User: The target is the acyl carrier protein of Pseudoteredinibacter isoporae.

Target sequence: MGLDTVELVMWVEEEFDISLSDDEASVVLTVGDLAELIANKVNEKHGKRWTYIDPLPAVIDVLVKDYGVKREKISTASRIVDDLGLD

Starting minibinder: SAQVRRVERLARDIAAVARRSNDDEAAIQRFIDRMKTVVDRHFTSRRARRRAAILLKRYLSAAMRHASPGQRRIMRLLFRAFLRIALRELRHQ

The two are predicted to dock like this:
Amino acid sequence: MGLDTVELVMWVEEEFDISLSDDEASVVLTVGDLAELIANKVNEKHGKRWTYIDPLPAVIDVLVKDYGVKREKISTASRIVDDLGLD
Amino acid sequence: SAQVRRVERLARDIAAVARRSNDDEAAIQRFIDRMKTVVDRHFTSRRARRRAAILLKRYLSAAMRHASPGQRRIMRLLFRAFLRIALRELRHQ
Repeated sequence: MGLDTVELVMWVEEEFDISLSDDEASVVLTVGDLAELIANKVNEKHGKRWTYIDPLPAVIDVLVKDYGVKREKISTASRIVDDLGLD
Repeated sequence: SAQVRRVERLARDIAAVARRSNDDEAAIQRFIDRMKTVVDRHFTSRRARRRAAILLKRYLSAAMRHASPGQRRIMRLLFRAFLRIALRELRHQ
């Protein structure tokens, strides 16, 4: 695991005002996994009723803008490291 | 520039701690405390801190290509600590 994923996790914590443990973050493989984890943590902390769909636009946007990923390559099944090229 | 050399030195120090620490939590924490002092003293603006984070990521990524799994774990831990120190918003009082 490289440093891009460390950055992404910290962006998520700040953007959604949640905390992610290293254990929780380590099991995330796909964009969908990350979105689902975010939704679960937001629901726990902020009392929302999110599904994975709710954080998904913001996650896609950061991958495009900050990591240079082409938007058309991003789906919920996309592997953040193996398919999208983050370290 | 002086800021670039400081970031390069910080990257070397992180790699050295990763090689020497052998999971010595106290040594790692002492280094984190020193890293906070360096950031507070020498990277005093938000722009400087963001630039330092970008450059540190570059230097550490290069070092990690040749590091053991245990060393990489410590480098990631210290990079995360740097980001928390450098990019945390500081309020005026």

The structures and binding effects here are model predictions, so experiments might show something different.

How would you describe the impact of R76Q, F79K and R84E together on binding?

Advisor: Strongly negative, most likely, and the mutant cannot be placed reliably on the target. In the starting binder, Arg76 hydrogen-bonds to the target's Met1 backbone, Phe79 rests against its Leu3, Val6 and Glu7, and Arg84 pairs with its Glu13. Burying a lysine and facing glutamate with glutamate could both be costly, but the edits can't be separated. The starting design remains the current lead.

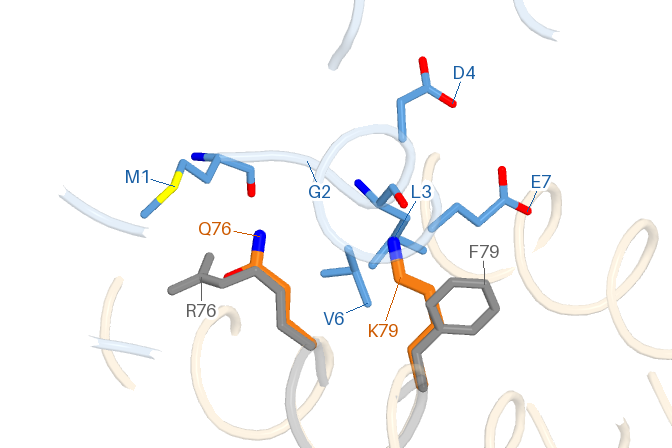
R76Q and F79K overlaid on the earlier pose near target Met1, Leu3, Val6 and Glu7, with old side chains gray, new ones orange and target residues blue. Throughout, dashed lines are the polar contacts of just the one model drawn; the text counts only contacts that most of the models share.

User: What do S61R and M75I do to affinity?

Advisor: They raise predicted affinity, and this mutant becomes the current lead. Binder Ser61, in helix 3, only grazed target Leu3, whereas arginine reaches Asp4 and Asp87 and forms salt bridges. That probably outweighs the binder's lost contacts, Leu60 with target Leu3 and Phe79 with target Glu7. Position 75 has no stable contact either way, though a contribution from M75I isn't excluded.

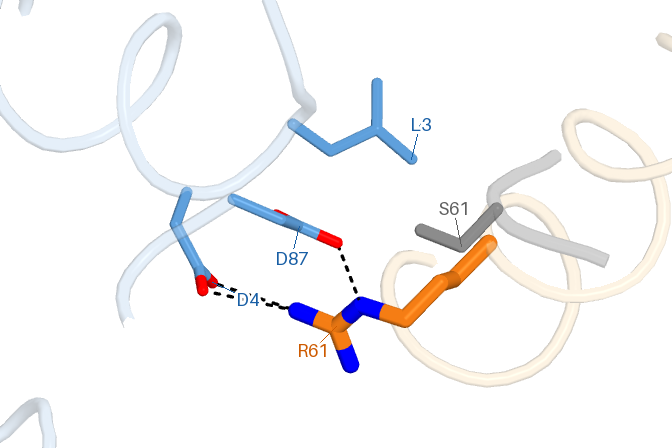
S61R with target Leu3, Asp4 and Asp87.

User: Judge the K57F mutant: does binding drop?

Advisor: Yes, predicted binding drops sharply, with no dependable binding arrangement. Binder Lys57, also in helix 3, lays its hydrocarbon stem against target Leu3 and Glu7 while its charged tip pairs with Asp4 and Glu7. Phenylalanine offers hydrophobic surface but presumably leaves those carboxylates without a partner.

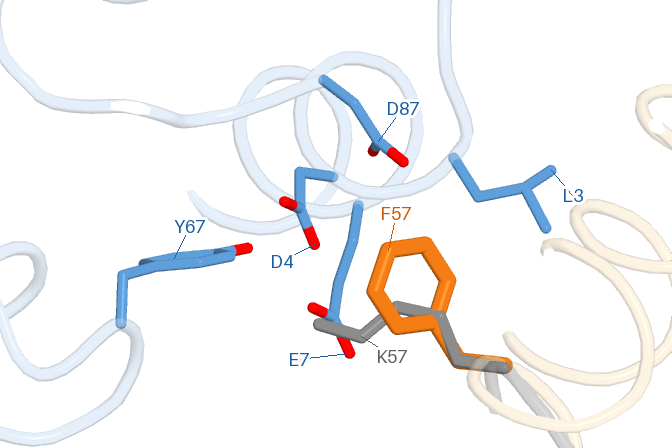
K57F overlaid on the earlier pose, with target Leu3, Asp4 and Glu7.

User: Classify the mutant with F79Q and R91S as affinity-enhancing, affinity-reducing or neutral.

Advisor: Strongly affinity-reducing, by prediction, and its position on the target is uncertain. Binder Phe79, in helix 4, covered target Leu3 and Val6, while Arg91, in a loop, leaned on target Glu14. Glutamine seems a poor match for that hydrophobic patch, but either edit could contribute.

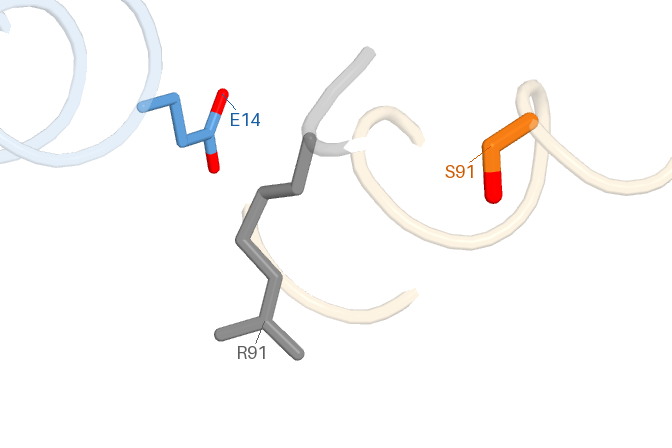
R91S overlaid on the earlier pose, with target Glu14.

User: Is binding preserved with K57I?

Advisor: No, it is predicted to be greatly reduced, again without a trustworthy placement. Isoleucine might touch target Leu3, but it cannot replace the lysine's salt bridges to Asp4 and Glu7. Aromatic and aliphatic replacements fare alike, which suggests the charge matters.

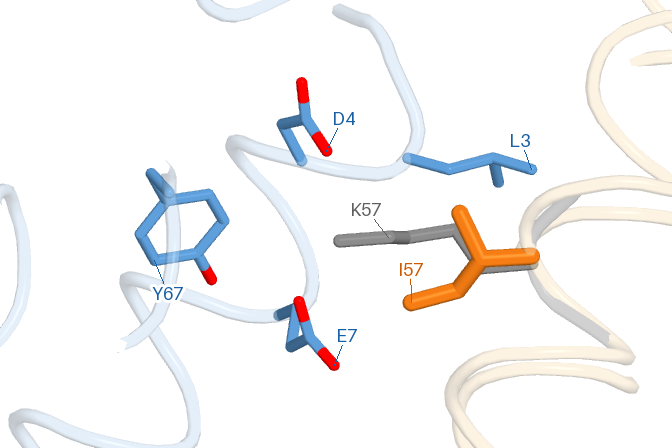
K57I overlaid on the earlier pose, with target Leu3, Asp4 and Glu7.

User: Would you keep R61L or drop it?

Advisor: Drop it; predicted binding suffers badly, and no clear docking emerges. Leucine gives up the arginine's pairing with target Asp4 and Asp87. The starting design docked with serine here, so lost charge may be only part of the cost: a greasy side chain beside those aspartates may also be unfavorable.

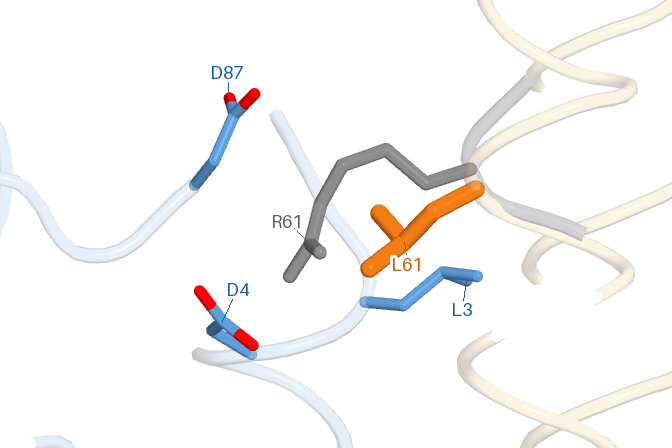
R61L with target Leu3, Asp4 and Asp87.

User: How would you describe the impact of K57P with R61H?

Advisor: Very negative, most likely, and the modelled complex is unreliable. The binder loses the side chains that paired with target Asp4, Glu7 and Asp87. Histidine is shorter than arginine and mostly uncharged, and proline may distort helix 3, though their shares are unknown.

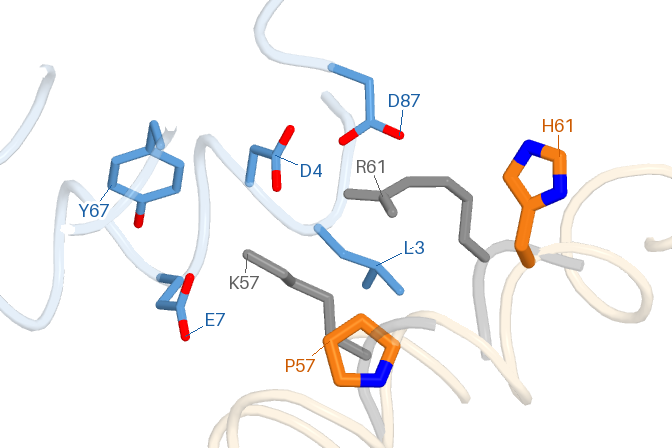
K57P and R61H overlaid on the earlier pose, with target Leu3, Asp4, Glu7 and Asp87.

User: What does R80Y do to affinity?

Advisor: It raises it in the predictions, and R80Y joins the current lead. Binder Arg80, in helix 4, had salt bridges to target Glu13 and Asp22 in the starting design, but by this stage it only lay against Met10. Tyrosine covers Val6 as well as Met10 and hydrogen-bonds to Glu13. A ring with a polar tip seems to suit a hydrophobic patch with an acidic rim.

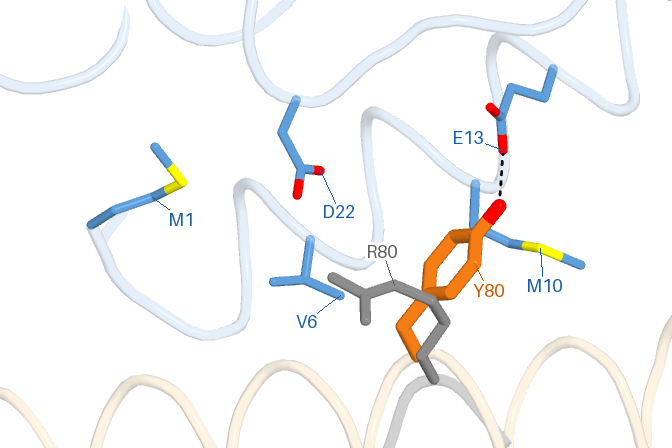
R80Y with target Val6, Met10, Glu13 and Asp22.

User: Judge the R88E mutant: does binding drop?

Advisor: No, predicted binding holds about steady, so the current lead is unchanged. In the binder's loop, Arg88 only brushed target Glu14, and glutamate only brushes Met10. Binder Arg84 gains a salt bridge to target Glu13, without a clear net benefit. Position 88 is probably too peripheral for its charge to matter much.

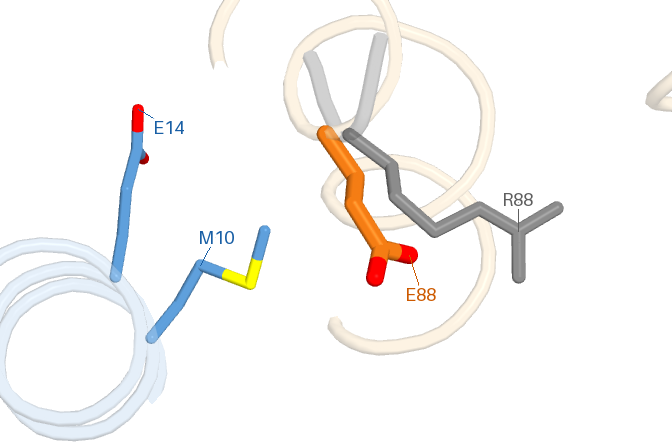
R88E with target Met10 and Glu14.

User: Classify F79T: enhancing, reducing or neutral?

Advisor: Affinity-reducing, by a large predicted margin. The binder's phenylalanine spanned target Leu3 and Val6, but threonine reaches only Leu3. Binder Arg76 also loses its hydrogen bond to the target's Met1 backbone. The large ring appears to fill this spot and help seat the neighboring part of helix 4.

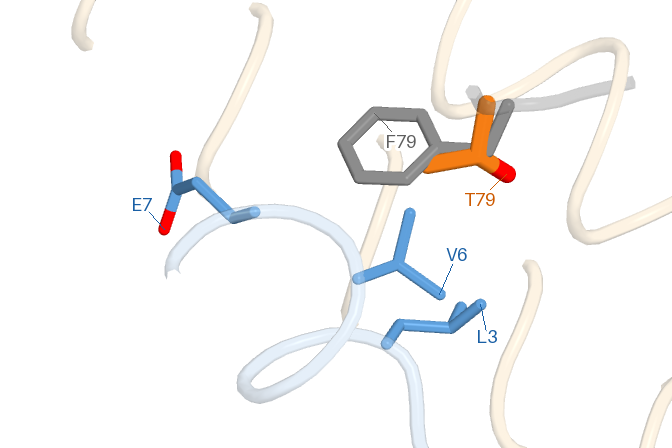
F79T with target Leu3, Val6 and Glu7.

User: Is binding preserved with R51E, A53Q and F79Y together?

Advisor: Preserved and improved, as modelled, and all three edits enter the current lead. Binder Tyr79 keeps the ring against target Leu3 and Val6, and now also touches and hydrogen-bonds to Glu7. Gln53, in the binder's helix 3, hydrogen-bonds to that same glutamate, where alanine made no lasting contact. Position 51 stays off the interface, and binder Met64 loses touch with target Leu3. The bonds to Glu7 plausibly explain the gain, but no edit can be credited alone.

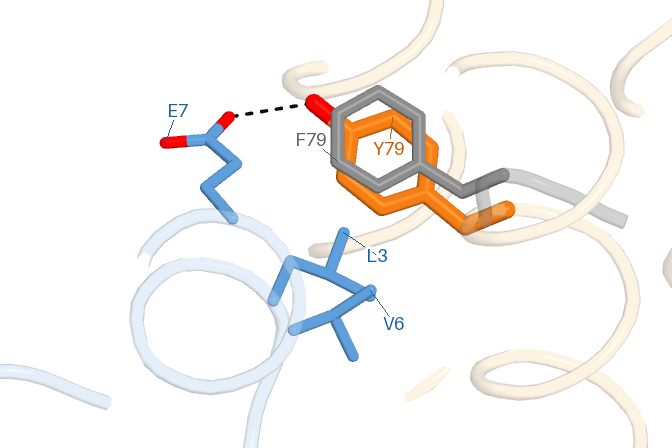
F79Y with target Leu3, Val6 and Glu7.

User: Would you keep or drop the combination of K57R, R76A and Y80F?

Advisor: Drop it; binding is expected to suffer heavily. Binder Arg57 retains the salt bridges to target Asp4 and Glu7 but not the lysine's close packing. Ala76 loses the hydrogen bond to the target's Met1 backbone and only skims Met1, Leu3 and Val6. Phe80 still covers target Val6 and Met10 but cannot hydrogen-bond to Glu13, and binder Tyr79 slips off Val6.

Binder Met64 and Arg84 regain contact with target Leu3 and Glu13, respectively, which apparently doesn't compensate. The loss can't be assigned to one edit.

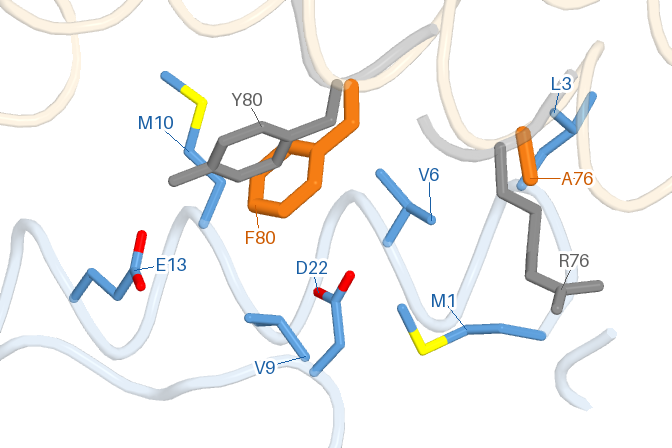
Y80F and R76A with target Met1, Val6, Met10 and Glu13.

User: How would you describe the impact of L90A?

Advisor: Negligible, most likely. Neither leucine nor alanine at this binder loop position stays in contact with the target, so there seems little to lose by trimming it. The current lead keeps Leu90.

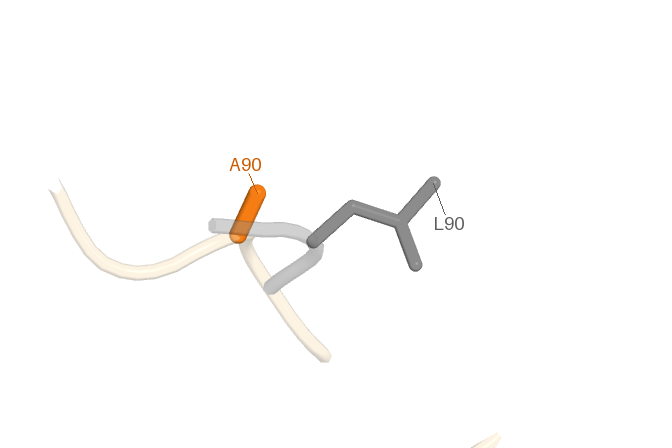
L90A, with no target residue near enough to be drawn.

User: What do K57I, L60Q and R84P do to affinity?

Advisor: They reduce predicted affinity greatly, and the mutant finds no convincing position on the target. Binder Leu60 and Arg84 had only glancing contacts, with target Leu3 and Met10 respectively. Removing the salt bridges of binder Lys57 could be enough, since K57I alone was very damaging in an earlier lead, and a proline in helix 4 may add strain.

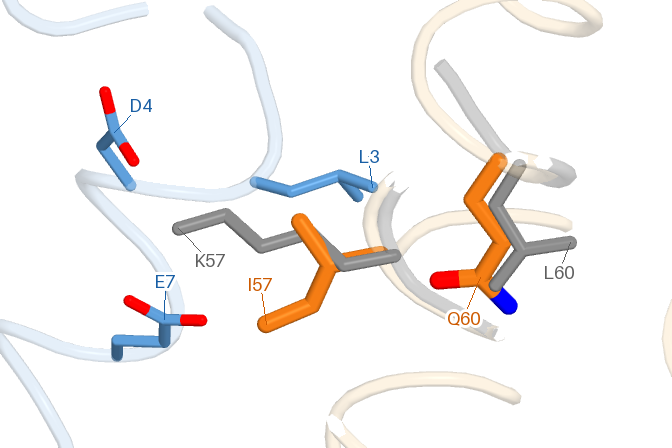
K57I and L60Q overlaid on the earlier pose, with target Leu3, Asp4 and Glu7.

User: Judge the mutant with E8A, S21T and E89A: does binding drop?

Advisor: Yes, it drops in the predictions, so these edits are left behind. Binder positions 8 and 21 are in helix 1 and position 89 is in a loop, and none engages the target consistently before or after. The contacts don't explain this result.

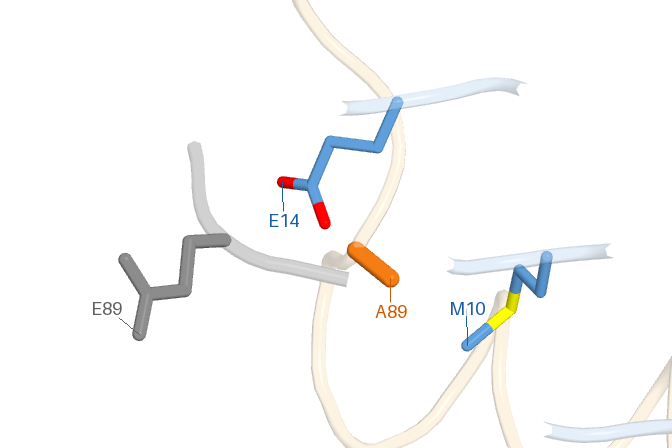
E89A with target Met10 and Glu14, the earlier binder overlaid on the new pose.

User: Classify E89R: enhancing, reducing or neutral?

Advisor: Affinity-enhancing, as computed, and it becomes part of the current lead. Binder Glu89 had no persistent contact. Arginine forms salt bridges with target Glu14 and Glu15, and the residue also rests against Glu14 and makes a backbone hydrogen bond with it. A long, positive side chain seems to let the loop grip an acidic edge of the target.

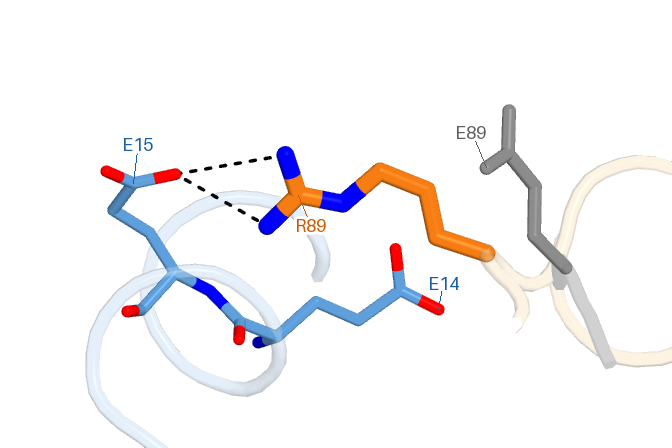
E89R with target Glu14 and Glu15.

User: Is binding preserved with R89M?

Advisor: No, predicted binding is reduced, and the current lead keeps Arg89. Methionine is long and flexible but uncharged, and the contacts with target Glu14 and Glu15 disappear. This suggests that arginine's benefit comes from its charged tip, beyond simply removing a glutamate.

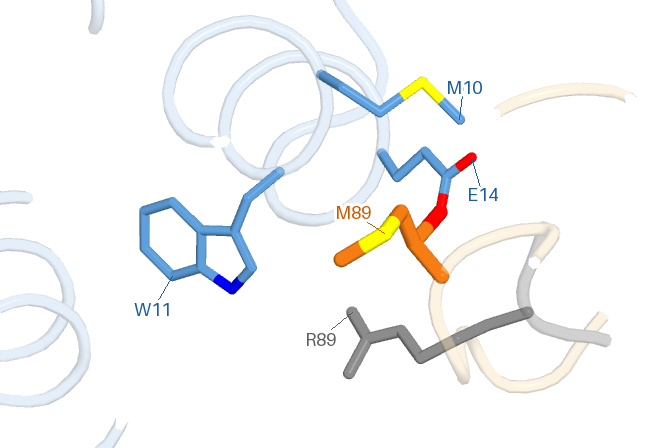
R89M with target Met10, Trp11 and Glu14, the earlier binder overlaid on the new pose.

User: Which design comes out best overall, and what does this target want from a binder?

Advisor: The best carries R51E, A53Q, S61R, M75I, F79Y, R80Y and E89R. It is predicted to bind far better than the starting design, with a confidently modelled interface.

Final sequence: SAQVRRVERLARDIAAVARRSNDDEAAIQRFIDRMKTVVDRHFTSRRARREAQILLKRYLRAAMRHASPGQRRIIRLLYYAFLRIALRRLRHQ

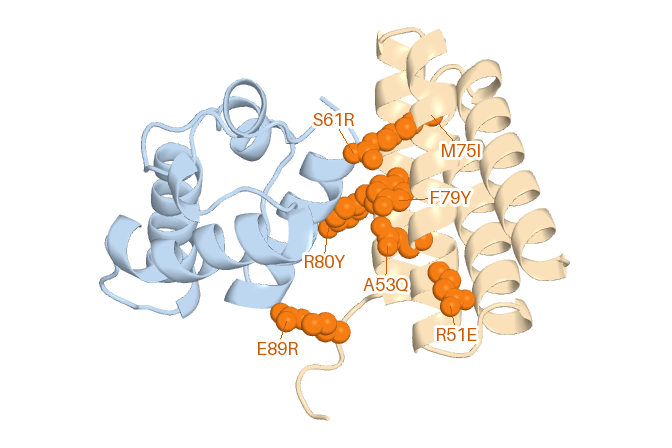
The final complex, with the target pale blue, the binder pale orange and side chains that differ from the start as orange spheres.

The predictions favor a binder that covers the target's hydrophobic strip of Leu3, Val6 and Met10 while pairing with the acidic residues around it. On binder helix 4, that means aromatic rings at 79 and 80, with tyrosines in the best design also hydrogen-bonding to target Glu7 and Glu13. Binder Leu83 and Arg84 add cover over target Met10, and Arg76 holds the target's Met1 backbone, though these were never changed individually.

Around that strip, the predictions favor long, positive binder side chains: Lys57 for target Asp4 and Glu7, Arg61 for Asp4 and Asp87, and Arg89 for Glu14 and Glu15. Binder Gln53 offers another hydrogen bond to target Glu7, while positions 88 and 90 tolerate the changes tried.

They argue against hydrophobic replacements at binder positions 57, 61 and 89, and against trading the ring at 79 for a small polar side chain. Positive charge appears most useful where it reaches a carboxylate, and over the hydrophobic strip a ring with a polar tip looks the better choice.